Scientist: The target is isopentenyl-diphosphate Delta-isomerase from Rhodospirillales.

Target sequence: MILVDADDRETGIAPKLLAHQEGLRHRAFSVFVRDPQGRQLLQRRAAVKYHSGGLWSNTCCGHPRPGEGLAEAAGRRLFEELGFTCALRPLGRLHYAVDFGNGLHENEMVTLFAGEHAGAVRPNPDEVDAIAWTDEPSLLADIEANPDAYTYWFRLYMTEHLPVVRAGL

Starting minibinder sequence: SLSEKELLIRADYVLDDFEDQLYLYRKKQSSNPAFLETFDEEKFVEESIEQMKSQLKSDNPEVVSVFEERLRRIIKRFLERLRQ

Backbone model:
């Protein structure tokens, strides 16, 4: 993983396990794809993924590899997980840290990206076990009613950082 | 002690790190036209499995079995990409 300071400047690299055990701040991306009707593409993380498996999230999340650019990494993972490409534009950057209470932590400097897509979606079953196109009012209502069905970071984006997500216009 | 689910979460991170290491290894070797002539796939597979199982540091049979199955799939995909 690429380790970063508070300004998203690279300070080093670390293995993923170590970074999550020690709560090391690292670079990440998160993608929000919408259709022409403005519905957001969600993924459900494959149940075989033991970290947040079976939970709904935004279109795609991940970490750039050492030496990989953020937009390059976001486009690569979007294709690997969902089988399509689209132009991705940055919406903004945010930081969050959380203690999951199991000896693992998240400490991410996340750049959010917006994209548009109307064609086929081909989820990779090793990563994604379901997809959905969801309008924002219905999504917000379901997050409020069923928060445990959604990943921690997706709830955070759609509540505390909703203006950044909406800036995808 | 960690539960089986918690051991599997850690195993997922170890496998993700390995896959990133394979990406960097392939990228470094892409400028060496003689690499494929001397690359011993069977030795690479055996050494990778041995090394990665020792990094897992678990003797839980179900965790080790799941880990090795996923590890072999990662190595297989790497070798297929290396031949291209």
């Amino acid at each position: 993983m690429i380790l970063v300071d508070a300004d998203d400047r690279e300070t080093g690299i670390a293995p993923k396990l170590l970074a999550h055990q020690e709560g090391l701040r690292h670079r990440a991306f998160s993608v929000f794809v919408r259709d022409p009707q403005g519905r957001q593409l969600l993924q459900r993380r494959a149940a075989v993924k033991y970290h947040s498996g079976g939970l709904w999230s935004n279109t795609c999340c991940g970490h750039p590899r050492p030496g990989e650019g953020l937009a390059e990494a976001a486009g690569r993972r979007l294709f690997e997980e969902l089988g399509f490409t689209c132009a991705l534009r940055p919406l903004g950057r945010l930081h969050y840290a959380v203690d999951f209470g199991n000896g693992l932590h998240e400490n991410e400097m996340v750049t959010l990206f917006a994209g548009e897509h109307a064609g086929a979606v081909r989820p990779n079953p090793d990563e994604v076990d379901a997809i959905a196109w969801t309008d924002e009012p219905s999504l917000l209502a379901d997050i409020e009613a069923n928060p445990d069905a959604y990943t921690y970071w997706f709830r955070l984006y759609m509540t505390e950082h909703l203006p950044v997500v909406r800036a995808g216009l | 002690s960690l539960s089986e689910k918690e051991l599997l979460i850690r195993a997922d991170y170890v496998l993700d790190d390995f896959e990133d290491q394979l990406y960097l290894y392939r990228k470094k070797q892409s400028s060496n036209p003689a690499f494929l002539e001397t690359f011993d796939e069977e030795k690479f597979v055996e050494e990778s499995i041995e090394q990665m199982k020792s990094q897992l540091k678990s003797d839980n049979p179900e965790v080790v079995s799941v880990f090795e199955e996923r590890l072999r799939r990662i190595i297989k995909r790497f070798l297929e990409r290396l031949r291209q």

Colleague: All the structures and outcomes here are computed predictions, and none has been tested by experiment.

Scientist: In the binder's first helix, Y13 rests against target L17, H20 and L104, while D17 touches target P15 and K16 and hydrogen-bonds to the K16 backbone. Is the Y13→D/D17→W variant a stronger binder?

Colleague: No, it's predicted to be far weaker, with no reliable bound arrangement. Stripping an aromatic ring from a partly hydrophobic patch could be costly, as could putting a bulky one where a hydrogen bond was. Either or both may be responsible.

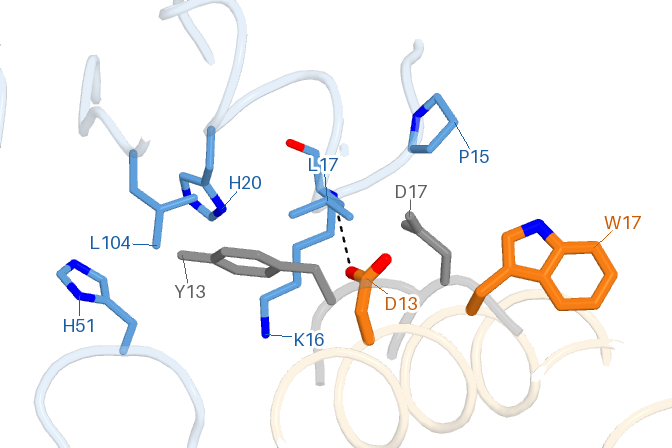
Y13→D/D17→W near target K16, L17, H20 and L104, with old side chains gray, new ones orange and target residues blue. Dashes in these pictures mark polar contacts in a single prediction; the description keeps to bonds found in a majority of the models.

Scientist: Binder D16, in the same helix, lies against target K16. Is D16→P worth making?

Colleague: Probably not; binding is predicted to fall. Proline only grazes K16, and although binder D12 gains contacts, binder R10 loses target L104. Proline lacks both a negative charge and a backbone amide hydrogen, so it likely suits neither the lysine nor the helix.

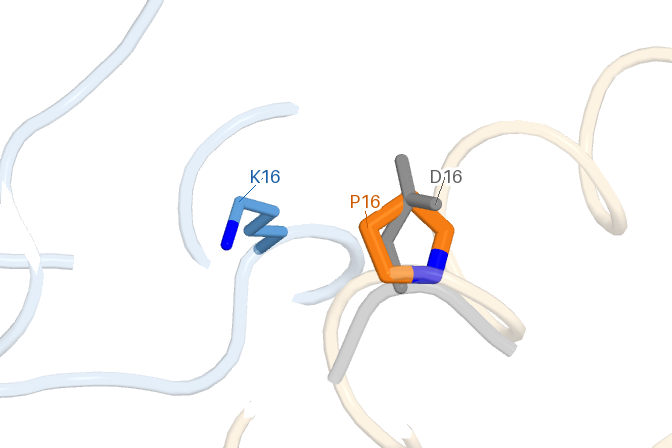
D16→P beside target K16.

Scientist: Binder D12 hydrogen-bonds to the backbone of target Y50, in a loop. Is D12→E likely to gain or lose affinity?

Colleague: Likely to gain, by the prediction. E12 packs against target K49 and Y50 and hydrogen-bonds to the backbone of both Y50 and H51. The extra methylene seems to help the carboxylate reach the loop, outweighing the loss of binder Y13's contact with L104 and binder D20's salt bridge to K16. This becomes the working design.

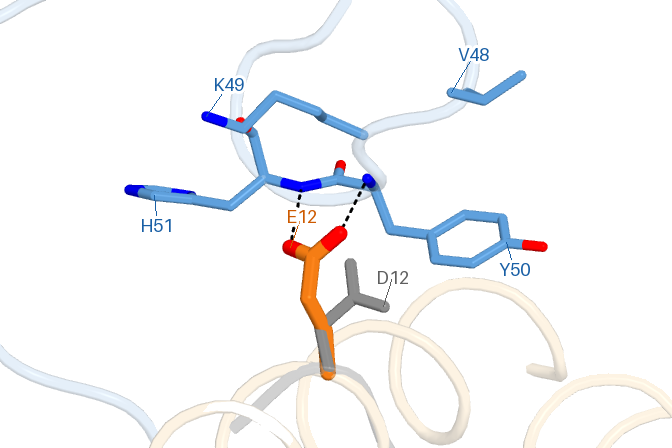
D12→E beside target V48, K49, Y50 and H51.

Scientist: E46, in the binder's third helix, has no lasting contact with the target. Does E46→A make a stronger binder?

Colleague: No, it's predicted to bind about as well. Alanine makes no steady contact either, so the position probably matters little to the interface. The working design keeps E46.

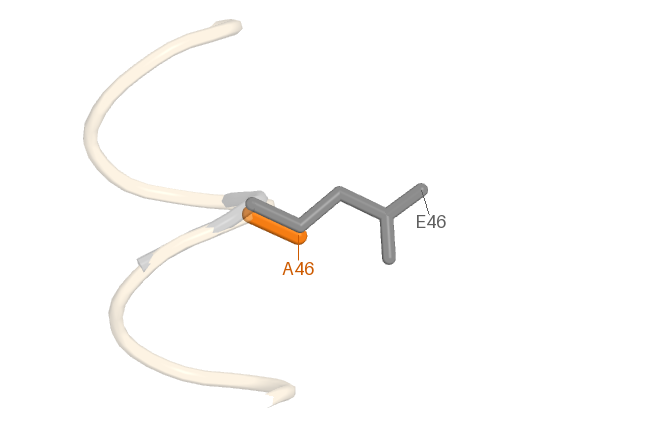
E46→A, with no target residue near enough to draw.

Scientist: Binder I9 packs against target Y50 and H51. R70, in the binder's fourth helix, lies against Y50 and hydrogen-bonds to it and to the backbone of target V48. Would I9→L/R70→I be worthwhile?

Colleague: Probably not; a large drop in binding is predicted, and no convincing complex emerges. Isoleucine cannot make arginine's side-chain hydrogen bonds, and leucine branches differently from isoleucine. Both changes bear on the same target loop, and this variant cannot separate them.

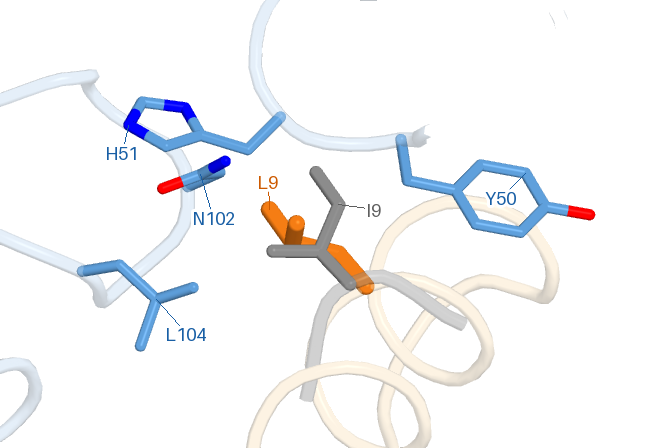
I9→L near target Y50, H51, N102 and L104.

Scientist: How would you assess E4→T/I9→V/P33→A? Of these binder residues, only I9 steadily touches the target, at Y50 and H51.

Colleague: It's expected to gain affinity, and all three substitutions enter the working design. V9 keeps Y50 but lets go of H51, while T4 and A33 make no steady contact. Binder V14 now meets target L17, though binder E6 loses target N102 and binder D17 loses a backbone hydrogen bond. The smaller valine may let the helix settle differently, or alanine may steady the second helix, but no single substitution can take the credit.

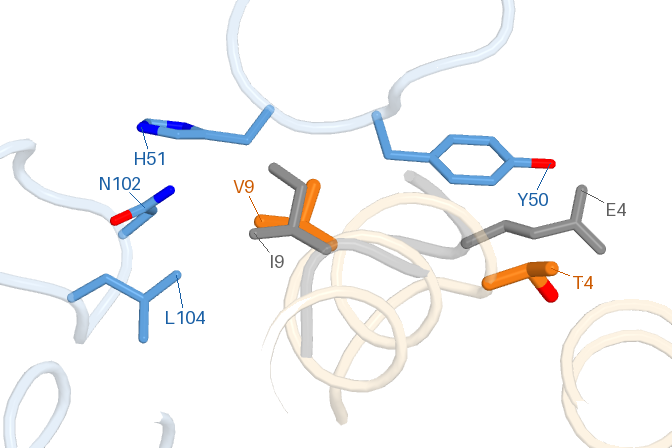
I9→V and E4→T, with target Y50, H51, N102 and L104.

Scientist: Binder L8 also sits against target Y50. Does the L8→K variant bind more strongly?

Colleague: No, the prediction is weaker binding. Lysine still touches Y50, but despite gains elsewhere, binder E12 loses target K49 and binder R77 loses its salt bridge to target D126. Leucine probably offers the ring a better nonpolar surface, and a positive charge near K49 may be unwelcome.

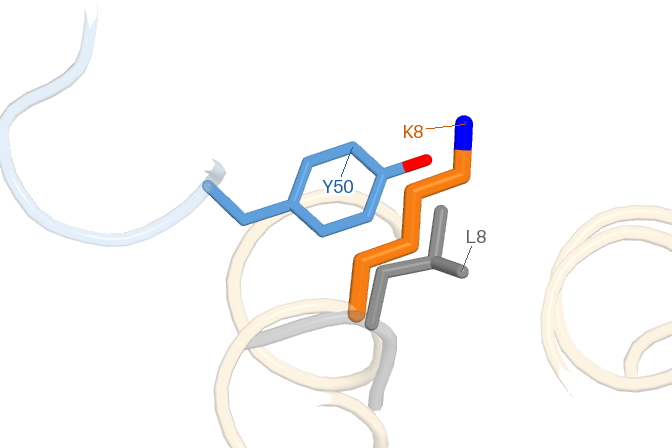
L8→K beside target Y50.

Scientist: Binder Y23 lies against target R65, and binder R77 has that salt bridge to D126. Is Y23→Q/R77→A worth it?

Colleague: Probably not; binding is expected to decline. Q23 still touches R65, but A77 has no steady contact. The cost could come from the missing charge pair, the missing ring beside the arginine, or both.

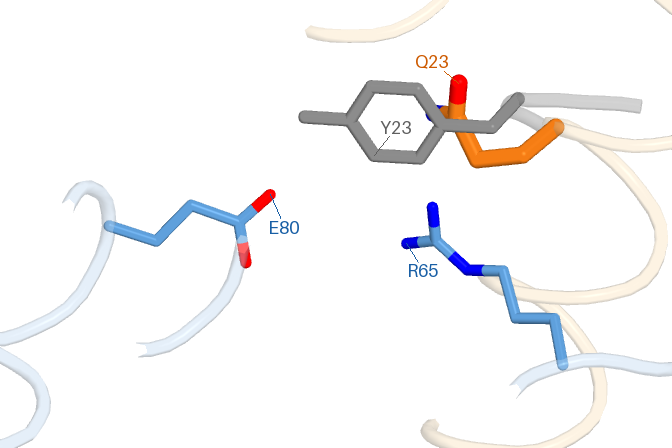
Y23→Q near target R65 and E80.

Scientist: Binder R10 packs against target L17 and L104 and hydrogen-bonds to the backbone of target N102. Would R10→E gain or lose affinity?

Colleague: It's predicted to lose a great deal. E10 retains only L17, and new contacts from binder E6 and V9 don't compensate. Arginine can lay its long chain across the leucines while donating a hydrogen bond to a backbone carbonyl. Glutamate is shorter and normally only an acceptor, which probably explains the loss.

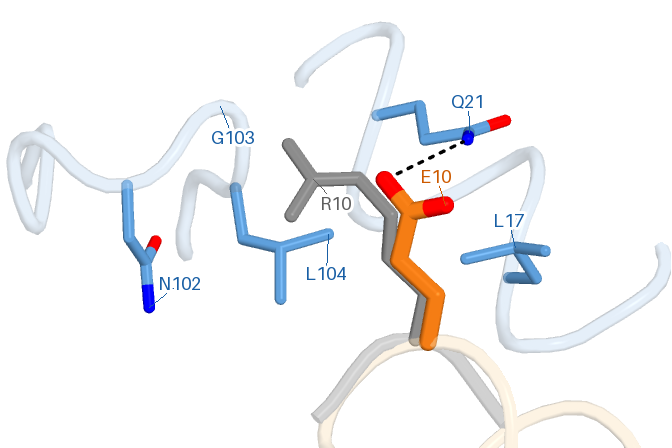
R10→E among target L17, Q21, N102, G103 and L104.

Scientist: Binder Y13 now rests on target K16, L17 and H20. Is Y13→H a stronger binder?

Colleague: No, it's modelled as weaker. Histidine touches the same residues, so the contacts alone don't explain it. Its smaller, more polar ring may cover the patch less well.

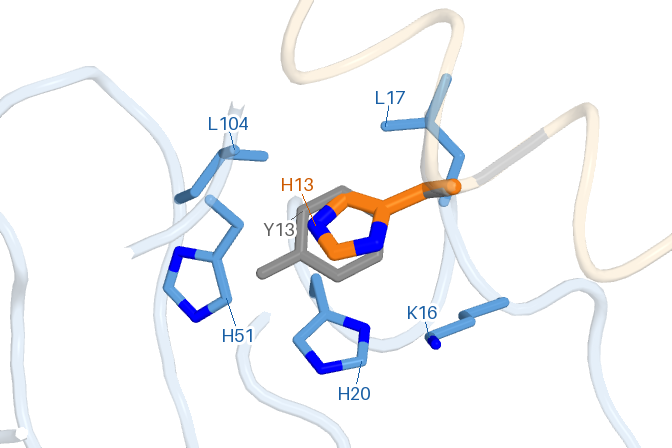
Y13→H near target K16, L17, H20, H51 and L104.

Scientist: I'm thinking about E12→D/R77→V. Binder E12 holds the target's K49 to H51 loop, and binder R77 pairs with target D126. Worth it?

Colleague: Probably not; weaker binding is predicted. D12 touches only Y50, without the backbone hydrogen bonds, and V77 has no steady partner. Binder R70 also loses target V48 and Y50, and binder V14 loses target L17. That fits the earlier benefit of glutamate's reach, though the lost salt bridge may contribute.

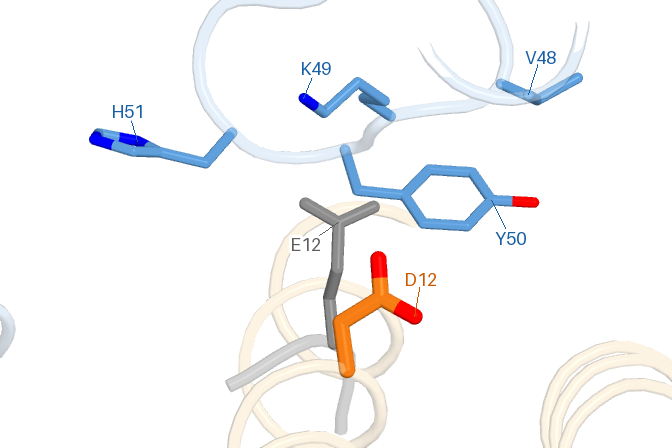
E12→D beside target V48, K49, Y50 and H51.

Scientist: Assess Y13→N/R77→L, which replaces the binder's ring on target K16, L17 and H20 and its arginine at target D126.

Colleague: A large loss of affinity is predicted, with no dependable placement on the target. Every replacement of Y13 so far has been smaller and has fared worse, suggesting that this patch favors a large ring. Here, though, the arginine goes too and may share the blame.

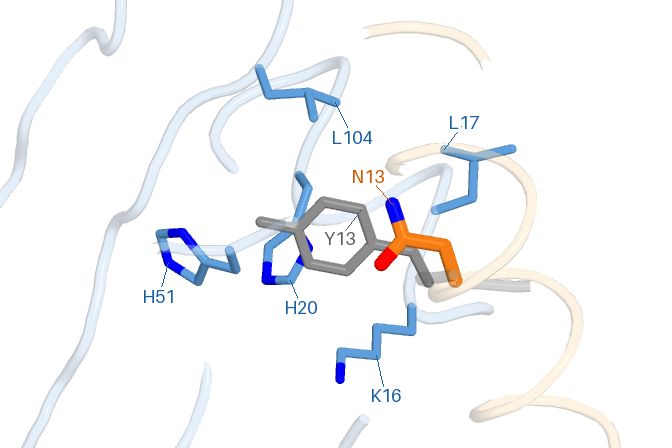
Y13→N near target K16, L17, H20, H51 and L104.

Scientist: Binder Y23 touches target R65, and V66, in the binder's fourth helix, touches target Y50. Is Y23→W/V66→L any stronger?

Colleague: No, it's expected to bind more weakly. W23 stays against R65, but L66 hardly meets Y50. Binder V14 loses target L17, while a few other first-helix contacts appear. The larger side chains may shift how the binder sits, though their effects can't be told apart.

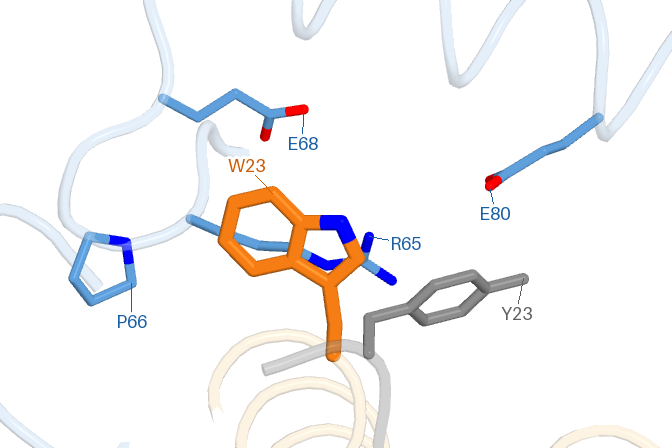
Y23→W near target R65, P66, E68 and E80.

Scientist: Binder E12 grips the target's Y50 loop, binder D20 forms a salt bridge with target R65, and binder R73 forms one with target D126. Is E12→G/D20→E/R73→L worth trying?

Colleague: Probably not; binding is predicted to fall sharply. G12 and L73 make no steady contacts, and E20 lies against target R65 and P66 without the salt bridge. Polar anchors disappear at separate sites, and glycine may loosen the helix, so the damage could well be shared.

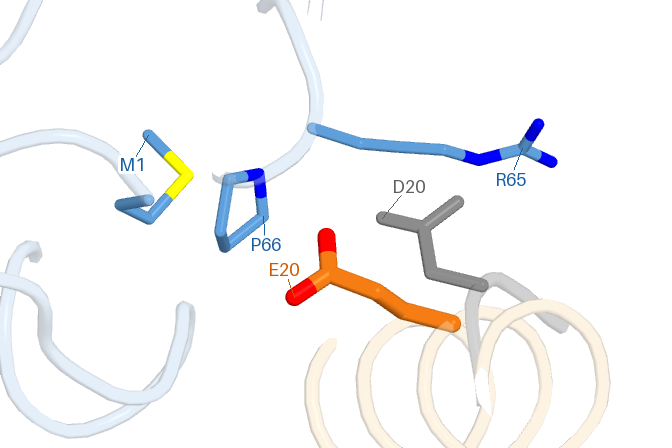
D20→E near target M1, R65 and P66.

Scientist: Binder R70 lies against target Y50 and hydrogen-bonds to the backbone of target V48. Is R70→I alone likely to gain or lose affinity?

Colleague: Likely to lose, according to the prediction. I70 has no lasting contact, presumably because it lacks arginine's reach and hydrogen-bond donors. The drop is milder than with I9→L/R70→I, hinting that leucine added to that loss, although the working design has changed since then.

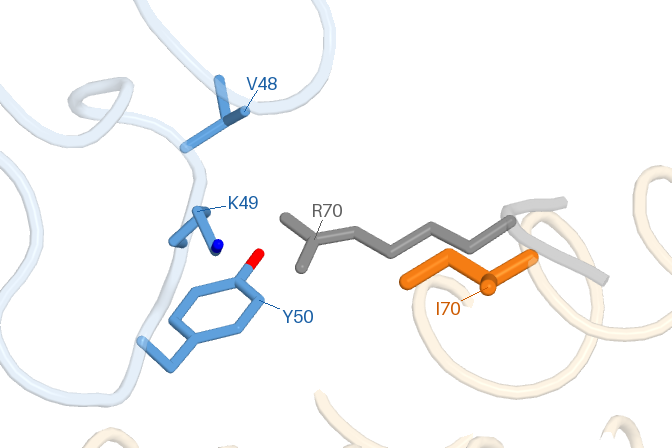
R70→I near target V48, K49 and Y50.

Scientist: Binder D16 now packs against target K16 and forms a salt bridge with it, while binder F18 has no steady target contact. Is D16→E/F18→A a stronger binder?

Colleague: Yes, it's predicted to be stronger, and both substitutions join the working design. E16 keeps the packing and salt bridge, and A18 has no steady contact, so the contacts don't explain the gain. Glutamate and alanine both favor helices, which may help, but neither is tested alone.

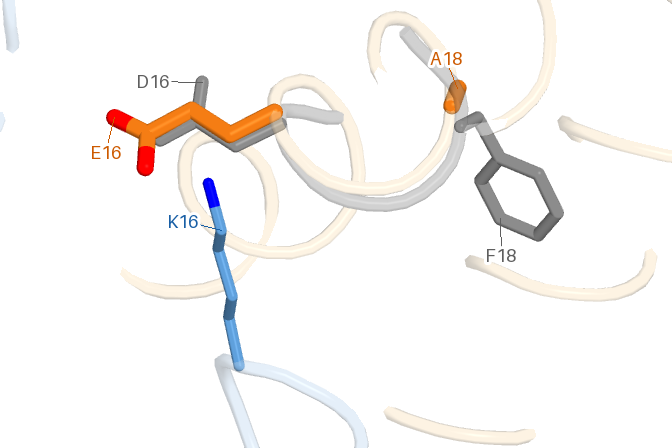
D16→E/F18→A, with target K16.

Scientist: Which design is best overall?

Colleague: That last variant, which carries E4→T/I9→V/D12→E/D16→E/F18→A/P33→A. It's predicted to bind far better than the starting design, with a confidently modelled interface.

Final sequence: SLSTKELLVRAEYVLEDAEDQLYLYRKKQSSNAAFLETFDEEKFVEESIEQMKSQLKSDNPEVVSVFEERLRRIIKRFLERLRQ

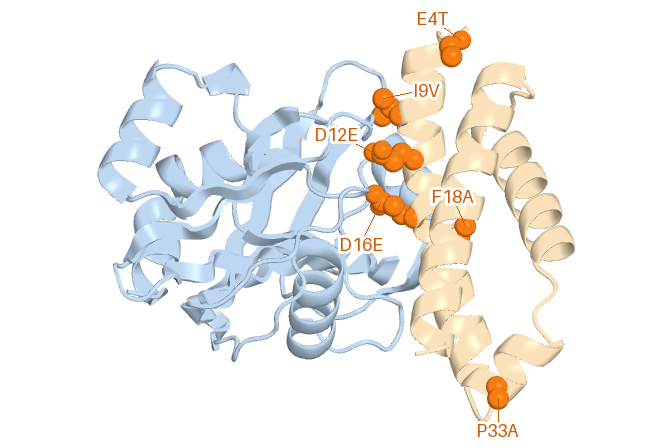
The final complex, with the target pale blue, the binder pale orange and side chains that differ from the start as orange spheres.

Scientist: What does this target want from a binder?

Colleague: The predictions favor an interface carried by the binder's first helix and supported by its fourth. At the target's V48 to H51 loop, they favor glutamate at binder position 12 to reach the backbone, nonpolar L8, V9 and V66 against Y50, and a long arginine at 70. Around target L17 and L104, they favor arginine at 10, which also hydrogen-bonds to the target's N102 backbone, and tyrosine's large ring at 13, with binder V14 alongside.

Complementary charges complete the modelled interface. Acidic binder residues 16, 17 and 20 gather around target K16, with binder D20 and Y23 also meeting target R65. Binder R73 and R81 pair with target D126 and E80, respectively. Binder R77 is probably worth keeping, although it's only replaced alongside other residues and shows no steady contact in the final complex.

The clearest things the predictions argue against are charge reversal at binder position 10, a smaller polar residue at 13, proline at 16, lysine at 8 and isoleucine at 70.